Replacements in an antibody Fv modelled against a Mesorhizobium DUF982 protein

The target was a DUF982 domain-containing protein from Mesorhizobium: MEGDAFRQPVFVGENGYIQKIDCVMDAIEFLEEWPVEKRGLLHAAACEACYSAYDGRKPVEAAHKAFTTWARKIGVIEDVPTAPPWMTGPKISNADLL

The starting Fv, with VH and VL each numbered sequentially, was: VH: QVQLVQSGAEVKKPGASVKVSCKAFGYTFTNAYIHWVRQAPGQGLEWVGWIDADSGETNYAQKFQGRVTMTRDTSISTAYMELSRLRSDDTAVYYCARALDGDYLRPIWGQGTMVTVSS VL: DIQMTQSPSSVSASVGDRVTIACRASESVQYDLNWYQQRPGKAPQLLIYAADDLESGVPSRFSGSGSGTDFTLTINSLQPEDFATYYCQQLSLQGSTFGGGTKLEIK

This is the structural model for those sequences.
Amino acid sequence: MEGDAFRQPVFVGENGYIQKIDCVMDAIEFLEEWPVEKRGLLHAAACEACYSAYDGRKPVEAAHKAFTTWARKIGVIEDVPTAPPWMTGPKISNADLL
Amino acid sequence: QVQLVQSGAEVKKPGASVKVSCKAFGYTFTNAYIHWVRQAPGQGLEWVGWIDADSGETNYAQKFQGRVTMTRDTSISTAYMELSRLRSDDTAVYYCARALDGDYLRPIWGQGTMVTVSS
Amino acid sequence: DIQMTQSPSSVSASVGDRVTIACRASESVQYDLNWYQQRPGKAPQLLIYAADDLESGVPSRFSGSGSGTDFTLTINSLQPEDFATYYCQQLSLQGSTFGGGTKLEIK
């Protein structure tokens, strides 16, 4: 089974760009790219939950919850419909959602 | 089902030390930070410090640096706060509060432990 | 060290009134701010976490707002059980600080 896959993907975006977060590693990469000066305790909590899940110390669902809580608070969550099959990869643009 | 149960009230003389315990139930003890907060009678809440139950790392408020020691025993899911060289103005209710990994902003509080320092 | 300035220190109000309580941080804490209610002789009870998220079981007449340095707790249509002391708390990896408290008294 995929040990770090999310049961529900999280879609995040900035400036019209939408990115699918499918697993713990995707979440870690997004968190690590977040500007240092904009990091707070919710960012730290999401990182810790994701690192712990990646290391097999804690459940993937805890990482999913912590990441989603952070992403929603800072306003990067996107409500998108189910992606077409060809959009199973990394970042996608708003033009690709149609 | 998550619960923190603290040790009973203590009466101490100035110059003594006190060690308050905080036993955790209903969650994996090493998944959390334990904060300690006190409140003198009729006063506001005052943060004392935290301990990472996993690593044992601590961070103390400057006011308590040098007088407070926080420890934990993971085998019995218990955190401790020891305050030395007690003064009458250390009389307070001492609370432990758990901040879970991934949920640091939603702490669960213990019932409090009254520590009375009387000359 | 982040200082938390809470105002007012006390307020008198009647059942049914709307009350706002302010909390200001000396530097940005983004959304890392909690609000607590404390009744006499009881442990503090979490009302609002992450600036504006309502804790489970807390009545919807309570709401939080703000981010960065300026935060507000609002209580709409006060009930008799709301007369208590309220505290804000900032949290960070460097530690935590509470506001000085606001005592809400019946007029």

All structures and binding outcomes reported here came from prediction, and none was measured.

Step 1 tested VH Y104F/VL Q30W. VH Tyr104 lay against target Leu41, Ala44, Ala45 and Glu48, while VL Gln30 touched target Lys38 and hydrogen-bonded to its backbone. Against the parent sequence (the best design so far), the variant was computed to be worse. It could not be placed reliably on the target, so neither replacement could be singled out.

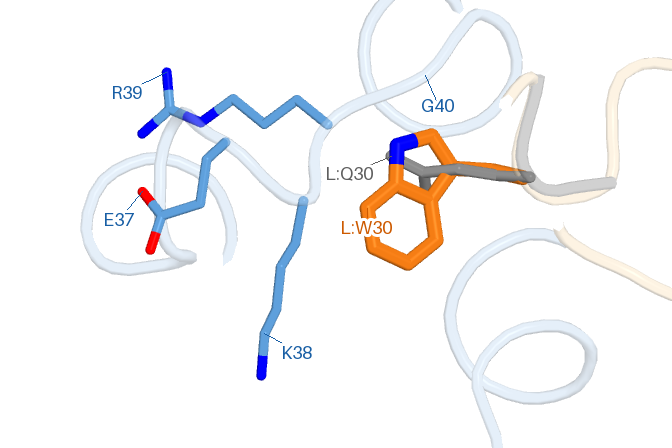
VL Q30W is shown by target Glu37 to Gly40, with the old side chain gray, the new one orange and target residues blue. Only one of the repeated predictions is pictured each time, with dashes for its possible hydrogen bonds; the text follows the consensus of the predictions, so the two can differ.

Step 2 made VL D32I/L91K. Asp32 met target Gly40 and Leu41 and hydrogen-bonded to the backbone of Leu41 and Leu42, and VL Leu91 also touched Leu41. Predicted engagement was impaired, and the binding geometry was uncertain. Isoleucine cannot make those side-chain hydrogen bonds, and lysine would bring a charge beside a hydrophobic residue, so either could have contributed.

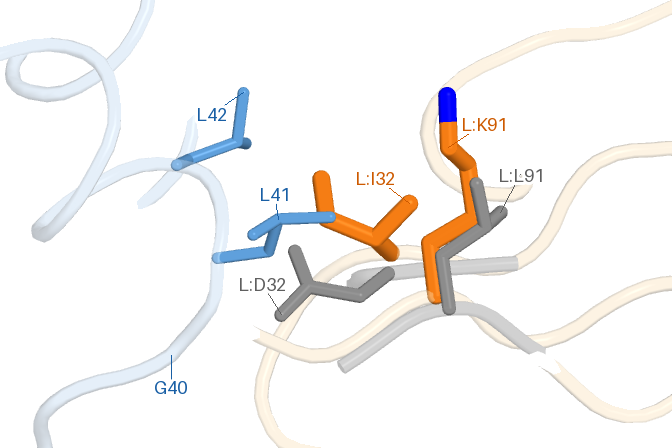
VL D32I/L91K is overlaid on the earlier pose beside target Gly40, Leu41 and Leu42.

Step 3, VL Q30W/L91V, replaced the glutamine at target Lys38 and the leucine at target Leu41. The Fv's hold was expected to loosen, and no dependable complex emerged. Both variants carrying Trp30 had now lost ground, which suggested a poor fit against the target loop, although it was never tested alone.

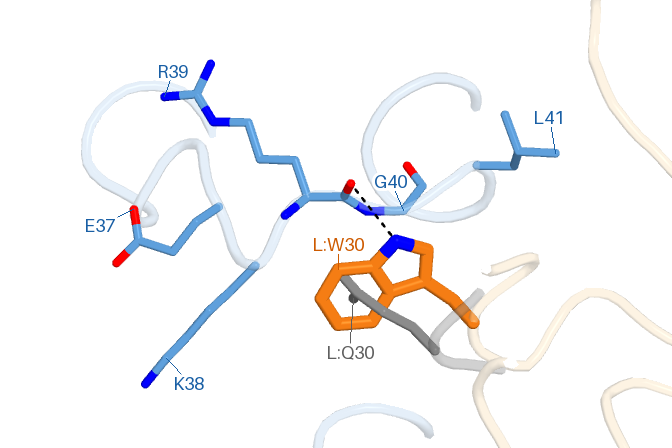
VL Q30W is shown with target Glu37 to Leu41.

Step 4, VL Q30T/Y31E, changed the same glutamine along with Tyr31, which rested on target Lys73. The prediction was weaker binding, with no trustworthy placement. Threonine may have been too short to reach the target backbone, or glutamate a poor substitute for a ring lying along the lysine.

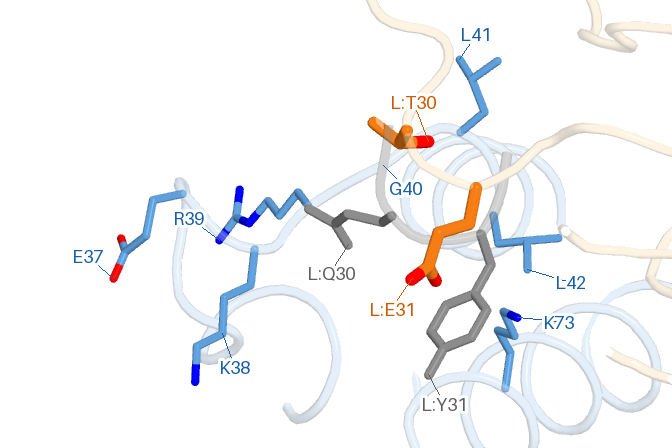
VL Q30T/Y31E is shown with target Glu37 to Leu42 and Lys73.

Step 5 tested VH Y104L alone, replacing the tyrosine that spanned target Leu41, Ala44, Ala45 and Glu48. The variant was computed to be about equivalent to the parent sequence, which was retained. Leucine reached only Leu41 and Ala45, suggesting that a smaller hydrophobic side chain sufficed on this helix.

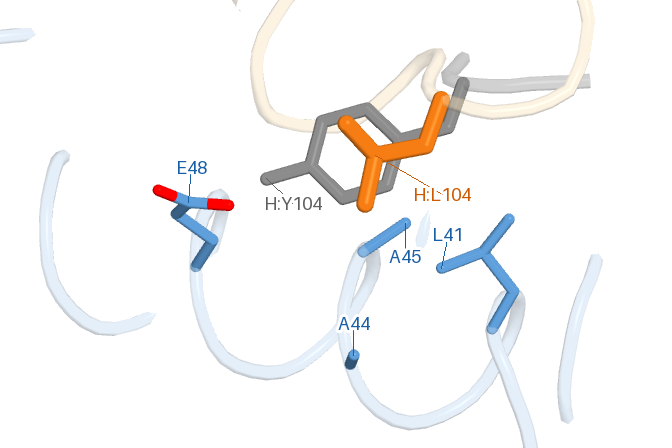
VH Y104L is shown with target Leu41, Ala44, Ala45 and Glu48.

Step 6, VL D52W, replaced an aspartate that formed a salt bridge with target Lys73. Modelled engagement was impaired. The new contacts could not be assigned with confidence, but loss of the charge pair or the added bulk was a plausible cause.

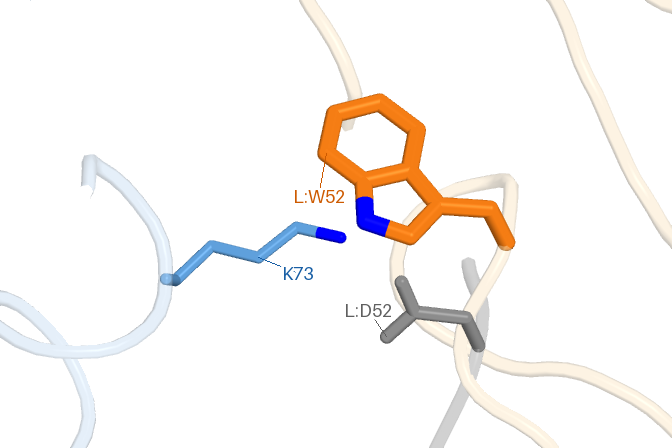
VL D52W is shown with target Lys73.

Step 7, VH D101K, reversed the charge of an aspartate that sat against the similarly negative target Glu48. The predicted hold tightened greatly, and the variant became the parent sequence. Lys101 made no consistent target contact in this model, so the gain probably came from relieving repulsion.

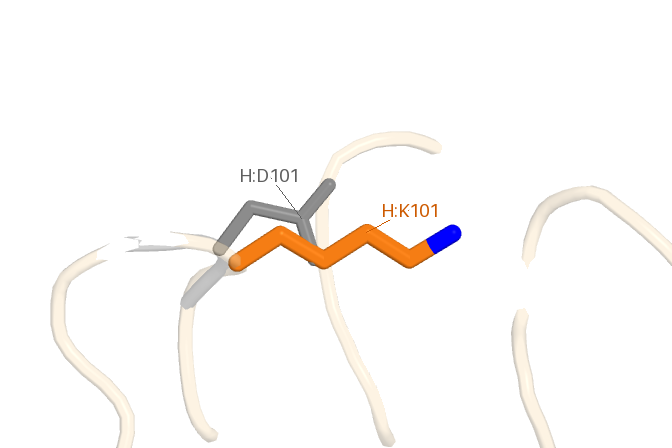
VH D101K is shown with the old Fv overlaid on the new pose and no target residue near enough to draw.

Step 8 combined VH N31D/Y104L. Asn31 only grazed target Lys58, and Tyr104 now covered target Leu41, Ala44 and Ala45. Binding was predicted to strengthen, and both replacements were carried forward. Asp31 formed a salt bridge with Lys58, while Leu104 kept Leu41 and Ala45. Because Y104L had been neutral earlier, the salt bridge was the likelier cause, though N31D was not tested alone.

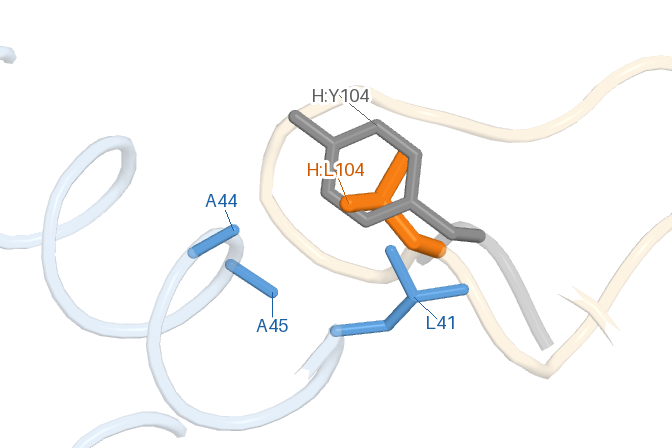
VH Y104L is shown with target Leu41, Ala44 and Ala45.

Step 9 made VH R106E/VL Y31Q. VH Arg106 lay near the like charge of target Lys65, and VL Tyr31 leaned on target Lys73. Relative to the parent sequence, the computed result was far worse. Glu106 found no lasting partner, Gln31 still touched Lys73, and VL Leu91 gained contact with target Leu41. These contacts did not explain the size of the loss.

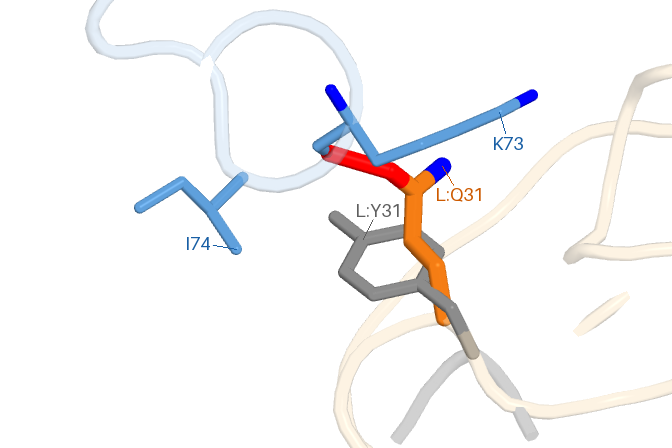
VL Y31Q is shown with target Lys73 and Ile74.

Step 10 introduced VH G102D/VL Y31F. VH Gly102 made marginal contact with target Ala45, Glu48 and Ala66, and VL Tyr31 lay on target Lys73. Predicted engagement was enhanced, and the pair entered the parent sequence. Asp102 settled against target Glu48 and Ala49, Phe31 stayed on Lys73, and VH Leu104 additionally reached target Ala44. Fuller coverage of the helix may have outweighed placing an acid near Glu48, but the two replacements were not separated.

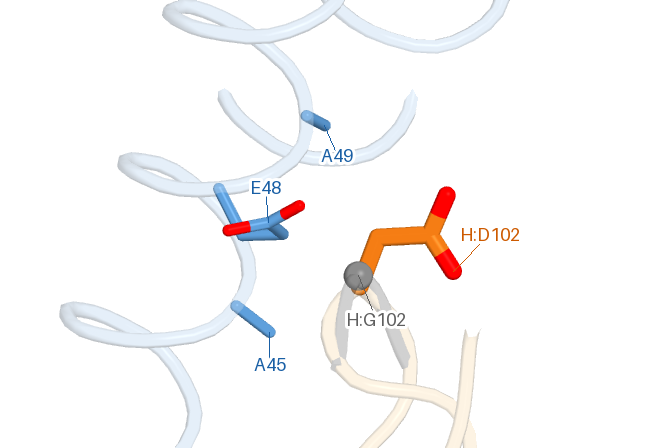
VH G102D is shown with target Ala45, Glu48 and Ala49.

Step 11 tested VH K101M/VL D53E. By then VH Lys101 touched target Glu48, and VL Asp53 formed a salt bridge with target Lys73. With these replacements, the hold was expected to loosen. Met101 still touched Glu48 and Glu53 kept the bridge while lying against Lys73, but VH Leu104 lost target Ala44. Removing a positive charge near Glu48 was one possible reason.

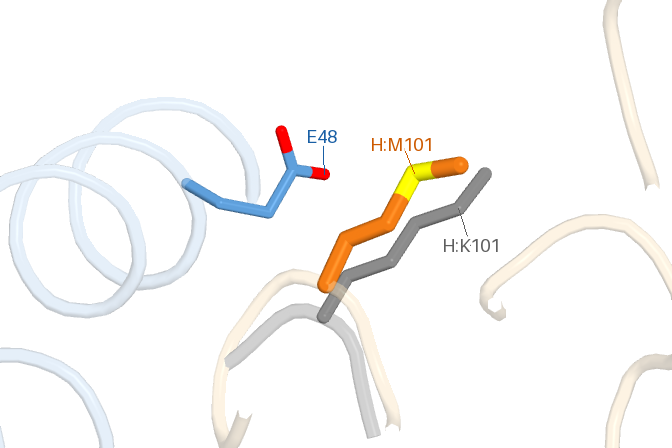
VH K101M is shown with target Glu48.

Step 12, VH L104G/VL F31D, replaced the leucine on target Leu41, Ala44 and Ala45 and the phenylalanine on target Lys73. The prediction was much weaker binding. Gly104 only brushed Leu41, and VL Asp31 touched Lys73 without forming a salt bridge. Lost hydrophobic surface at either site could have been responsible.

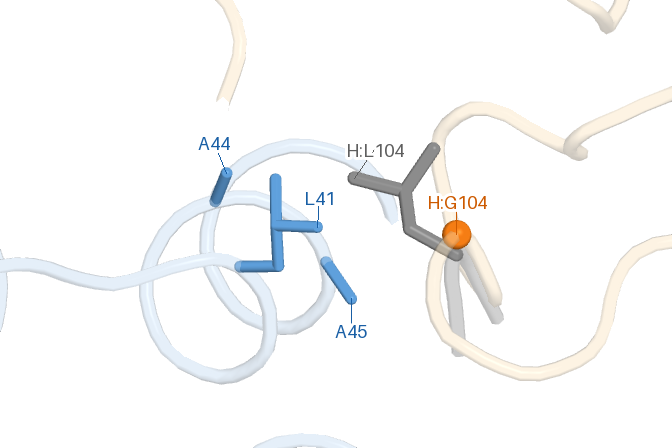
VH L104G is shown with target Leu41, Ala44 and Ala45.

Step 13 made VH L105Y/VL D53N. VH Leu105 sat on target Leu41 and Leu42, and VL Asp53 paired with target Lys73. The variant was computed to be far worse than the parent sequence. Tyr105 kept both leucines, but Asn53 scarcely reached Lys73. Elsewhere, VL Phe31 gained target Leu42 and Ile74, VL Leu91 gained Leu41, and VH Leu104 lost Ala44. The larger ring may have shifted the interface, an effect that could not be separated from the lost salt bridge.

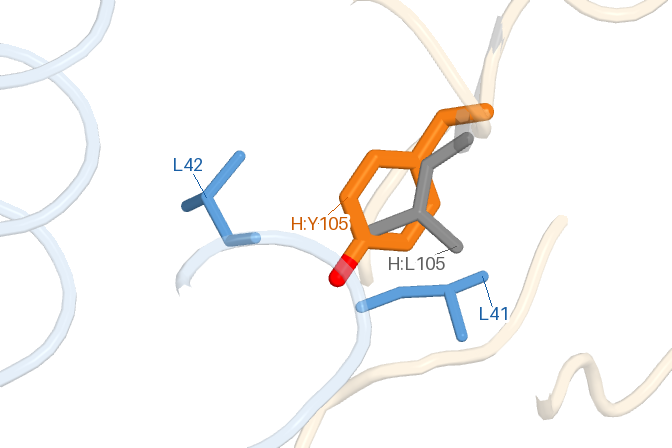
VH L105Y is shown with target Leu41 and Leu42.

Step 14 tested VH L104F alone, at the leucine covering target Leu41, Ala44 and Ala45. Modelled engagement was severely impaired. Phenylalanine kept Leu41 and Ala44 but lost Ala45, suggesting a poorer fit to the helix. Since tyrosine had matched leucine in the starting design, ring size alone was not a sufficient explanation.

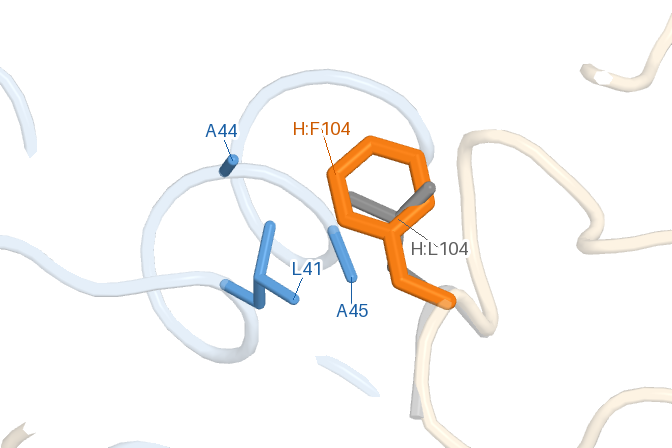
VH L104F is shown with target Leu41, Ala44 and Ala45.

Step 15, VL D53W, replaced an aspartate bridged to target Lys73. The predicted hold stayed about the same, and the parent sequence was kept. Trp53 lay across target Leu42, Thr69 and Lys73, while VH Asp102 lost target Glu48 and VH Leu104 lost target Ala44. The new packing apparently offset the missing salt bridge.

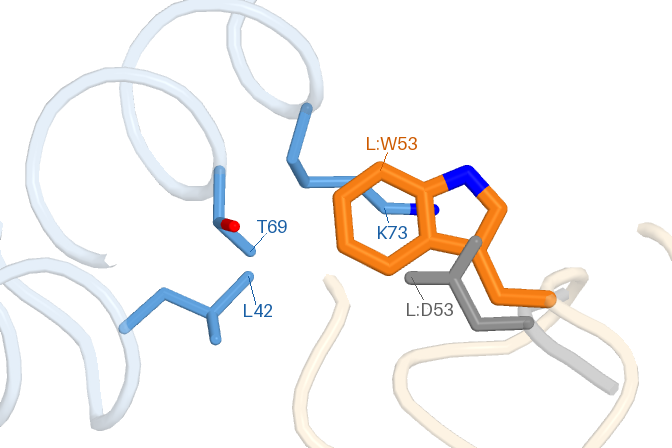
VL D53W is shown with target Leu42, Thr69 and Lys73.

Step 16, VL A50W, enlarged an alanine whose backbone hydrogen-bonded to target Lys73. Binding was predicted to weaken sharply. Trp50 kept that bond and reached target Leu42, and VL Gln30 gained a hydrogen bond to the backbone of target Lys38. However, VH Leu105 lost Leu42 and VH Leu104 lost Ala44, so the indole probably crowded these leucines away from the helix.

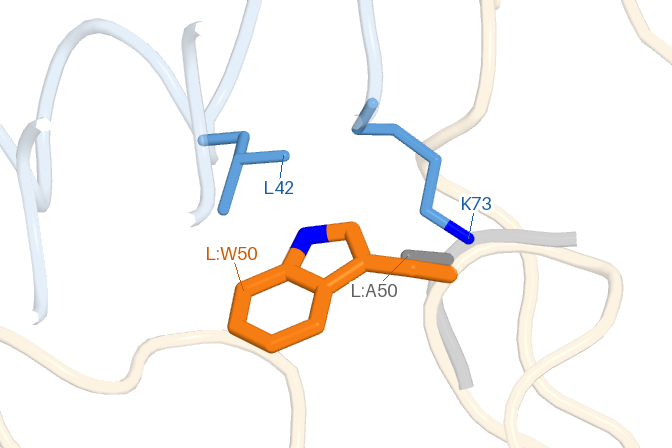
VL A50W is shown with target Leu42 and Lys73.

Step 17 combined VL Q30L/D32F. Gln30 touched target Lys38 and hydrogen-bonded to the Glu37 backbone, while Asp32 met target Gly40 and Leu41 and bonded to the Leu41 backbone. Against the parent sequence, the computed outcome was far worse, and no reliable binding arrangement was found. Neither new side chain can form hydrogen bonds, which may have left the target backbone without partners.

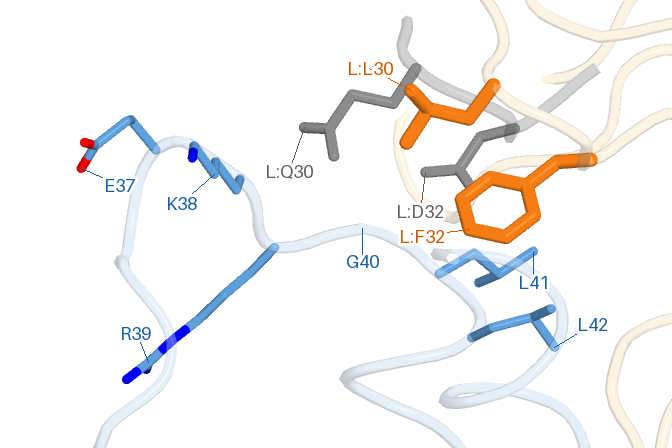
VL Q30L/D32F is shown with target Glu37 to Leu42.

Step 18 made VH D102F/L104Y. Asp102 lay against target Glu48 and Ala49, and Leu104 against target Leu41, Ala44 and Ala45. Predicted engagement was greatly impaired. Phe102 retained only Ala49 and Tyr104 only Leu41, suggesting that the two rings could not both sit well along the helix.

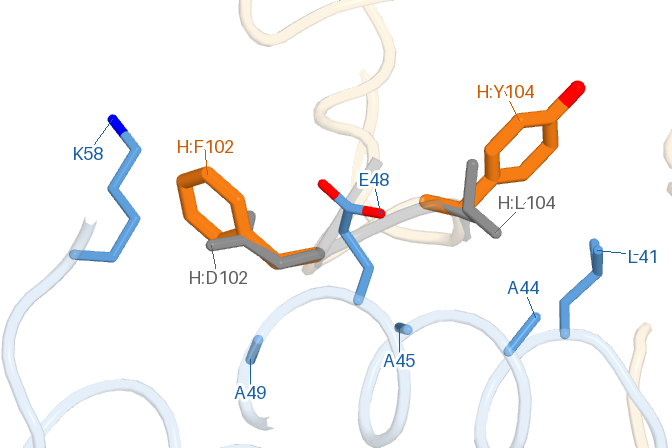
VH D102F/L104Y is shown with target Leu41, Ala44, Ala45, Glu48, Ala49 and Lys58.

The best design overall was that of step 10, which carried VH N31D/D101K/G102D/Y104L and VL Y31F. It was predicted to bind far better than the starting Fv, with a confidently modelled interface.

Its sequence was: VH: QVQLVQSGAEVKKPGASVKVSCKAFGYTFTDAYIHWVRQAPGQGLEWVGWIDADSGETNYAQKFQGRVTMTRDTSISTAYMELSRLRSDDTAVYYCARALKDDLLRPIWGQGTMVTVSS VL: DIQMTQSPSSVSASVGDRVTIACRASESVQFDLNWYQQRPGKAPQLLIYAADDLESGVPSRFSGSGSGTDFTLTINSLQPEDFATYYCQQLSLQGSTFGGGTKLEIK

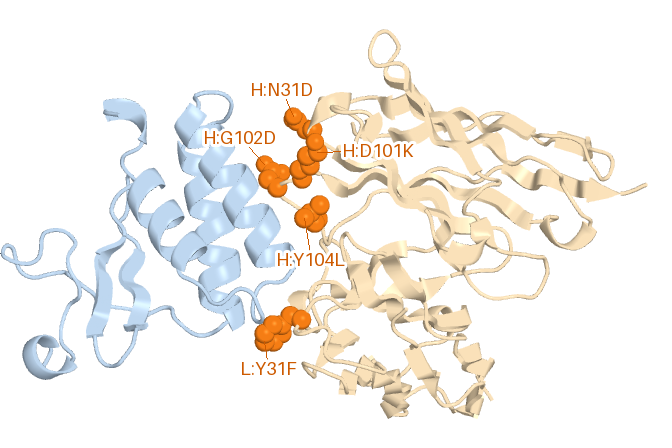
The final complex is shown with the target pale blue, the Fv pale orange and the side chains that differ from the start as orange spheres.

Overall, the predictions favored moderately sized hydrophobic side chains on the target helix bearing Leu41, Leu42, Ala44 and Ala45, supplied by VH Leu104, VH Leu105 and VL Leu93. Beside this patch, they favored polar VL Gln30 and Asp32, which hydrogen-bonded to the target backbone at Glu37 and Leu41. Target Lys73 was best surrounded by an aromatic ring at VL 31, the backbone of a small residue at VL 50 and acids at VL 52 and 53, although position 53 also accepted tryptophan. Near target Glu48, lysine was strongly preferred to aspartate at VH 101, yet aspartate was accommodated at VH 102. An acid at VH 31 complemented target Lys58.

The predictions argued most directly against aspartate at VH 101, phenylalanine at VH 104 and tryptophan at VL 50 or 52. With less certainty, because the replacements came in pairs, they also disfavored glycine at VH 104, rings at VH 102 or 105, loss of the ring at VL 31, and hydrophobic side chains at VL 30 and 32.